Antibody Fv design against a phage tail assembly protein

A helical arginine on the target, within reach of both antibody chains, marked this site on a phage tail assembly protein from the Rhizobium/Agrobacterium group. All structures and binding outcomes here were computed, not measured.

Target sequence: MPDIDFSDYEPLADGASSADHAGDAAGPRIEALEPTAGERSYVLLAPRRVDGEPLRRITLRALTQQDLDDVANGEIASRRLLLCRLAGLHPDIIRSLIWPDSEAIHQMFIDMLPDFLKD

Starting Fv: VH: EVQLQQSGAELVRPGALVKLSCKASGFDLIFFSIHWVKQRPEQGLEWIGRIFAHLDSTIYDPKFQGKASITADTSSNTAYLQLSSLTSEDTAVYYCARAVLQEDVYSFDYWGQGTSVTVSS VL: DIQMTQSPASLSVSVGETVTITCRASENIDDNLAWYQQKQGKSPQLLVYAASNLADGVPSRFSGSGSGTQYSLKINSLQSEDFGNYYCQHDDWRGKWTFGGGTKLEIK

Predicted starting complex, target first:
Amino acid sequence: MPDIDFSDYEPLADGASSADHAGDAAGPRIEALEPTAGERSYVLLAPRRVDGEPLRRITLRALTQQDLDDVANGEIASRRLLLCRLAGLHPDIIRSLIWPDSEAIHQMFIDMLPDFLKD
Amino acid sequence: EVQLQQSGAELVRPGALVKLSCKASGFDLIFFSIHWVKQRPEQGLEWIGRIFAHLDSTIYDPKFQGKASITADTSSNTAYLQLSSLTSEDTAVYYCARAVLQEDVYSFDYWGQGTSVTVSS
Amino acid sequence: DIQMTQSPASLSVSVGETVTITCRASENIDDNLAWYQQKQGKSPQLLVYAASNLADGVPSRFSGSGSGTQYSLKINSLQSEDFGNYYCQHDDWRGKWTFGGGTKLEIK
């Protein structure tokens, strides 16, 4: 990769696949050009109202290498934590879903995992 | 009352194909994952795979890829396990089971009674 | 793949004794484990979910415990109806489900 000078490189503290949460780390500034790439959405059978706003659809962003590293090193040790991180939602929101919607979200999450994690 | 009623015993020849059924009552099968489990005589339990009909999603253990096919008919509230190219290694009892998520962990809270498949030359 | 090692493979005990069955995982499974009882000629039945929670209708003489890589099912004051096979099961939340090898519990 001739465009990168590794002598000055410092890694980012976080992935940027779904939103511009540019860290204040001393590494390159990285933005997703296609922020919706690889995401999946599910329309709730029973919508919720969260802090006064309707929630009708749950969208899971694509996993990043950082997400996988965090799973492997134990920083993320539960499916609920990873699922909520991909959804950008508080865990109480997931717990508020009716059973059919909750199951759909969890199965969609499983379907998004890389095959090597499933094996 | 939640029940999973499985089809009757099968005696089949090697190379044949069999389709087992698992009829759900007391709940709507489309909204739960239905799993299939194999148990050979005097052996332990082996997970085959599962279907979640609401999203038309199936997952198989790699060991059963090409051997097993799991489908569901939501109008009859029934899941199916098809086994192809049968050999003596397929002689087993086959269970269907419903999975539920509790405390962030899936477990099988209801099981069918099992279907015995005997492959005899 | 996560390996589940269940021990002992068989156990011969008397009514009234206390029994402990162990399931060990090759890596931390964070309580993603259930226990099942299978009586002869019957389908399995859920005893414990999420390592330590008793399923509805399970007698309080059963208990699950453990964390990380080591989990146990304990049966206090064994009853004659408790003999049969016991299986642990790992829910790999990444999509793979694995049973332990089983423990055959026999009445002495």

Numbering is sequential along each chain. That arginine, Arg79, lay beside a helical stretch carrying target Glu103, Gln107 and Asp111. Each step modified the reference, meaning the best design so far.

Step 1. Heavy-chain tyrosine 106 to glutamine was paired with light-chain arginine 94 to tyrosine. Tyr106 had rested against target Arg79 and Glu103, hydrogen bonding to the latter, while Arg94 lay against target Leu113 and Leu117. The predicted consequence for complex formation was a large loss. No reliable binding arrangement emerged, and neither change could be blamed alone.

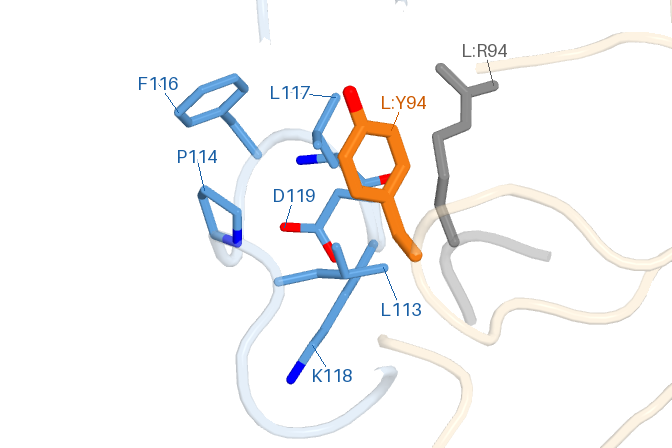
Light-chain arginine 94 to tyrosine, overlaid on the earlier pose near target Leu113 and Leu117, with the old side chain gray, the new orange and target residues blue. Each close-up shows one of several predicted models, with close polar atoms joined by dashes; the text follows the consensus of the predictions, so the two can differ.

Step 2. Heavy-chain tyrosine 106 to proline replaced the same ring in CDR-H3, beside target Arg79 and Glu103. This binder was predicted to hold the target far more loosely. Its placement was uncertain. Proline lacks the ring's reach and hydroxyl, and may also have distorted the loop.

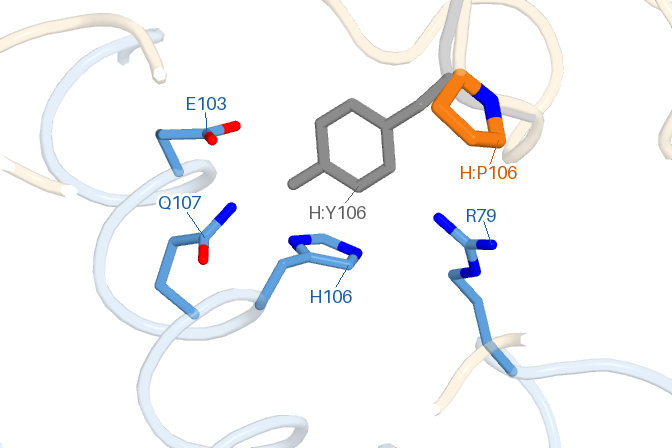
Heavy-chain tyrosine 106 to proline, overlaid on the earlier pose near target Arg79 and Glu103.

Step 3. Heavy-chain arginine 50 to leucine altered a CDR-H2 residue that hydrogen bonded to target Gln107 and formed a salt bridge with Asp111. The change seemed to diminish predicted affinity sharply. The complex had no dependable model, plausibly because leucine could satisfy neither polar partner.

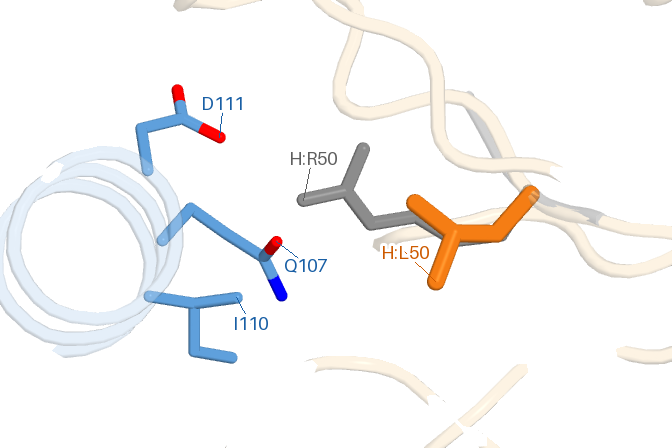
Heavy-chain arginine 50 to leucine, overlaid on the earlier pose near target Gln107 and Asp111.

Step 4. Heavy-chain aspartate 104 to glycine removed a CDR-H3 side chain that sat against target Arg80 and hydrogen bonded to its backbone. Affinity was estimated to be far below the reference's. The variant could not be placed convincingly. Glycine probably gave up an anchor while loosening the loop.

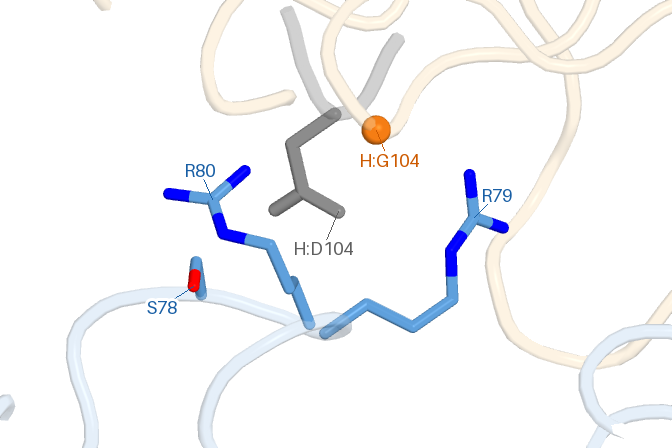
Heavy-chain aspartate 104 to glycine, near target Arg79 and Arg80.

Step 5. Heavy-chain leucine 55 to methionine changed a CDR-H2 residue nestled against target Tyr42, Ala104 and Met108. The variant was predicted to be a worse binder. Its position on the target was unresolved. A longer, more flexible side chain may have fitted this hydrophobic patch less well.

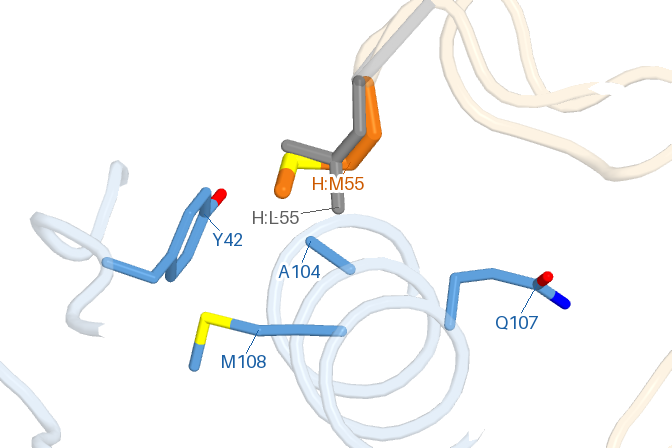
Heavy-chain leucine 55 to methionine, near target Tyr42, Ala104 and Met108.

Step 6. Heavy-chain phenylalanine 31 to tyrosine came with light-chain aspartate 92 to glycine. Phe31, in CDR-H1, had covered target Leu45 and Pro100, while Asp92, in CDR-L3, only grazed target Arg79 and Leu117. The pair was classed as enhancing predicted affinity and became the reference. Tyr31 kept the same partners, and Gly92 still brushed Arg79. These contacts did not explain the gain, and neither change was tested alone.

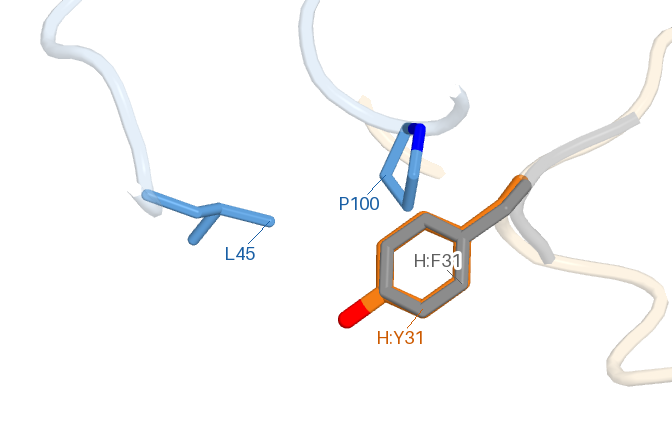
Heavy-chain phenylalanine 31 to tyrosine, near target Leu45 and Pro100.

Step 7. Heavy-chain aspartate 104 to histidine replaced a residue that now formed a salt bridge with target Arg80, besides hydrogen bonding to Arg79 and the Arg80 backbone. The computed effect on complex formation was a loss. His104 still leaned on Arg80 but made none of those polar links, suggesting that packing alone was insufficient.

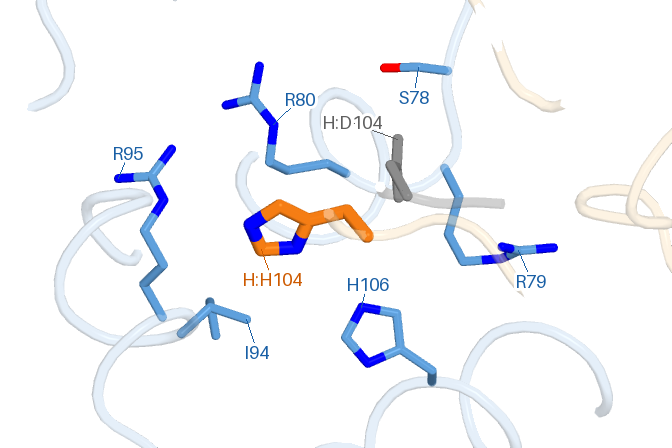
Heavy-chain aspartate 104 to histidine, near target Arg79 and Arg80.

Step 8. Heavy-chain tyrosine 106 to tryptophan accompanied light-chain asparagine 32 to aspartate. Tyr106 had touched target Arg79 and hydrogen bonded to Glu103 and Gln107, while Asn32, in CDR-L1, skimmed Arg79. Binding was predicted to be looser. Trp106 spread onto target His106 and Ile110, and Asp32 formed a salt bridge with Arg79. However, the Gln107 hydrogen bond disappeared, as did the one from heavy-chain Asp104 to the Arg80 backbone. Those losses may have outweighed the additions, though the two changes could not be separated.

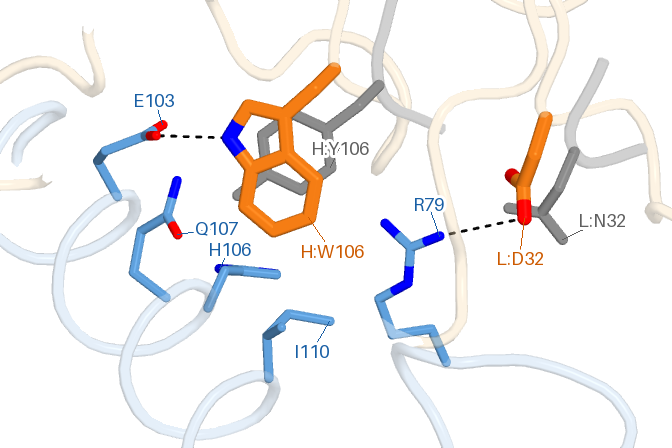
Heavy-chain tyrosine 106 to tryptophan and light-chain asparagine 32 to aspartate, near target Arg79, Glu103 and Gln107.

Step 9. Heavy-chain leucine 55 to isoleucine revisited the contact with target Tyr42, Ala104 and Met108. The change seemed to leave predicted affinity about intact and was not carried forward. Ile55 kept Tyr42 and Met108 and traded Ala104 for Gln107. Given the methionine result, the patch appeared to prefer compact, branched side chains.

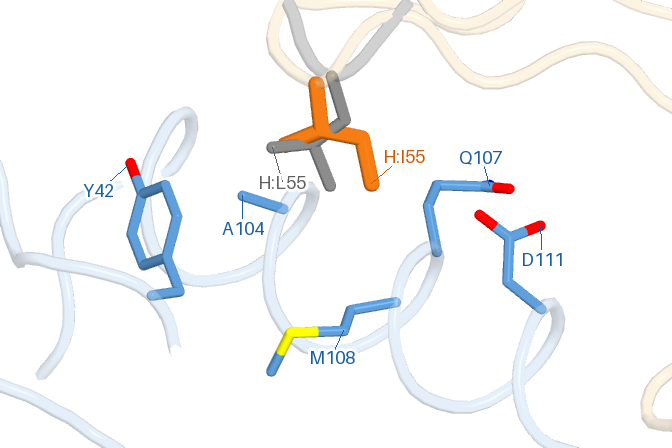
Heavy-chain leucine 55 to isoleucine, near target Tyr42, Ala104, Gln107 and Met108.

Step 10. Light-chain tryptophan 97 to isoleucine altered a CDR-L3 residue with no consistent target contact. Estimated affinity was higher, and this variant became the reference. Ile97 also stayed clear of the target, but heavy-chain Ser33 gained hydrogen bonds to target Glu103 and Gln107, and light-chain Ile2 met target Lys118. Heavy-chain Tyr106 left Arg79, light-chain Arg94 left Leu117, and light-chain Asp1 no longer sat near the like-charged target Asp119. The benefit was presumably indirect, with a smaller side chain letting neighboring loops settle differently.

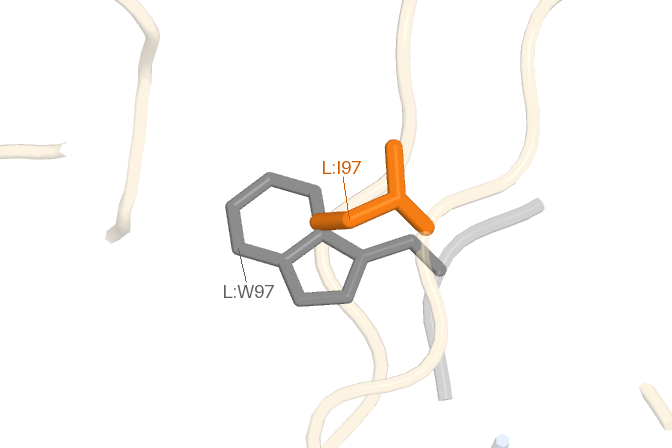
Light-chain tryptophan 97 to isoleucine, with no target residue close enough to draw.

Step 11. Heavy-chain phenylalanine 52 to histidine changed the CDR-H2 ring lying across target Glu103, Ala104 and Gln107. The variant was modelled as a far worse binder. His52 lost Ala104, heavy-chain Ser33 lost its bonds to Glu103 and Gln107, and heavy-chain His54 lost its bond to target Tyr42. A smaller, polar ring probably supported this cluster poorly, despite a new salt bridge between light-chain Arg94 and target Asp115.

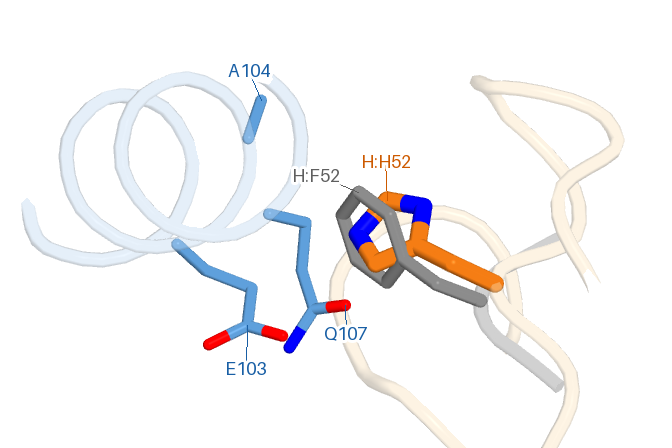
Heavy-chain phenylalanine 52 to histidine, near target Glu103, Ala104 and Gln107.

Step 12. Heavy-chain aspartate 104 to threonine replaced the residue hydrogen bonded to target Arg79 and the Arg80 backbone. The prediction classed it as affinity-reducing. Thr104 kept only the packing against Arg80, and light-chain contacts around target Lys118 rearranged. Like glycine and histidine, threonine apparently could not substitute for a carboxylate beside these arginines.

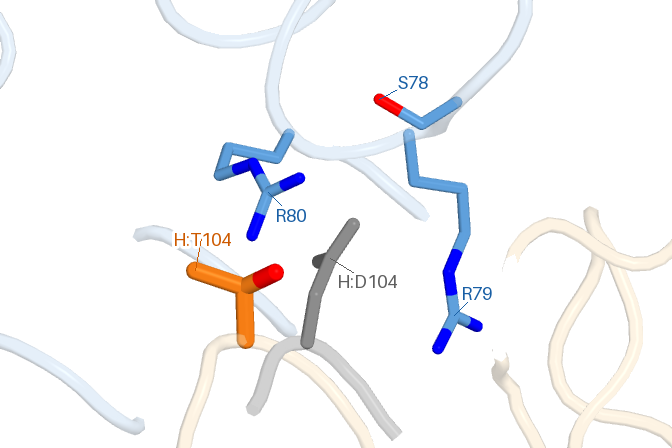
Heavy-chain aspartate 104 to threonine, near target Arg79 and Arg80.

Step 13. Light-chain aspartate 91 to tyrosine changed the CDR-L3 residue that formed a salt bridge with target Arg79. The predicted result for complex formation was a loss. Tyr91 made only glancing contact with Arg79 and Gln107, and heavy-chain Ser33 lost its Glu103 bond. A new hydrogen bond from light-chain Asn32 to Arg79 apparently did not make up for the missing charge.

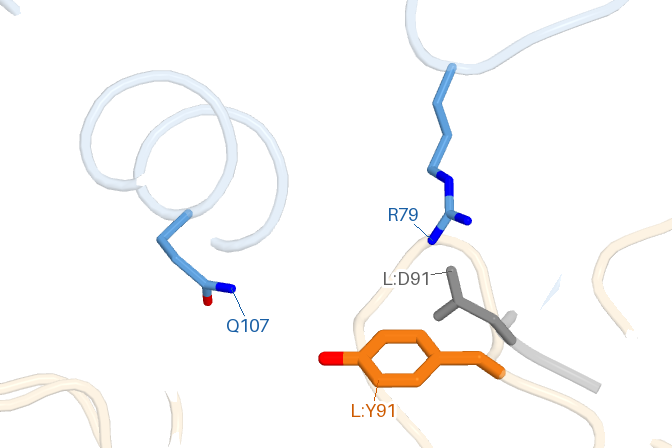
Light-chain aspartate 91 to tyrosine, near target Arg79 and Gln107.

Step 14. Light-chain glycine 92 to leucine added a side chain where the backbone now hydrogen bonded to target Arg79. Binding was predicted to be much looser. That bond survived, but heavy-chain Asp104 lost its own to Arg79, heavy-chain Ser33 lost its Gln107 bond, and light-chain Asp1 again approached target Asp119. The added bulk may have shifted the loop and disturbed both chains' contacts.

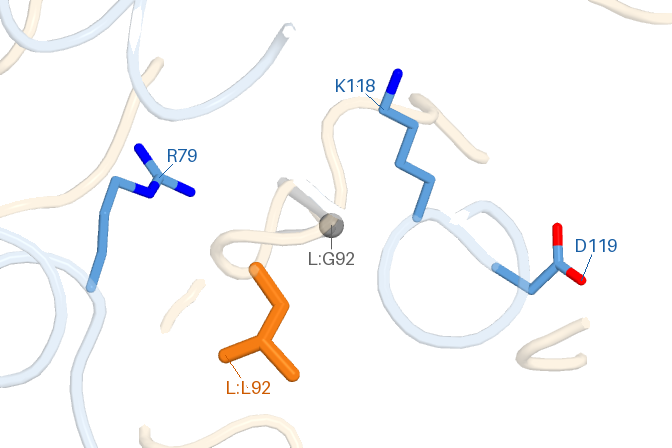
Light-chain glycine 92 to leucine, near target Arg79, Lys118 and Asp119.

The best design came from step 10 and carried heavy-chain Tyr31 with light-chain Gly92 and Ile97. It was predicted to bind far better than the start, with moderate confidence in the modelled interface.

Final Fv: VH: EVQLQQSGAELVRPGALVKLSCKASGFDLIYFSIHWVKQRPEQGLEWIGRIFAHLDSTIYDPKFQGKASITADTSSNTAYLQLSSLTSEDTAVYYCARAVLQEDVYSFDYWGQGTSVTVSS VL: DIQMTQSPASLSVSVGETVTITCRASENIDDNLAWYQQKQGKSPQLLVYAASNLADGVPSRFSGSGSGTQYSLKINSLQSEDFGNYYCQHDGWRGKITFGGGTKLEIK

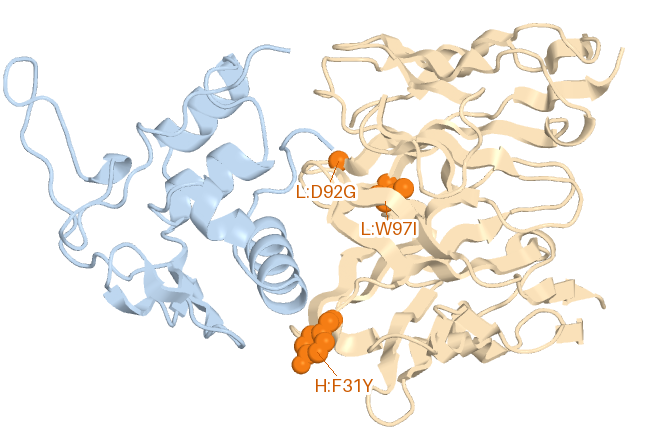
The final complex, with the target pale blue, the binder pale orange and side chains differing from the start as orange spheres.

The predictions favored acidic residues facing target Arg79 and Arg80, supplied by light-chain Asp91 and heavy-chain Asp104. Along the target's Glu103 to Asp111 stretch, they favored heavy-chain Arg50 for charge pairing, Phe52 for hydrophobic cover, Tyr106 and Ser33 for hydrogen bonds, and leucine or isoleucine at heavy-chain 55. Heavy-chain Tyr31 covered target Leu45 and Pro100, while light-chain Trp93 and Arg94 engaged the target's C-terminal loop, although none was changed alone. In the light chain, glycine at 92 and isoleucine at 97 fared better than bulkier residues. Changes to avoid were those that removed the charged anchors, made heavy-chain 52 polar, or added contacts at the expense of existing hydrogen bonds.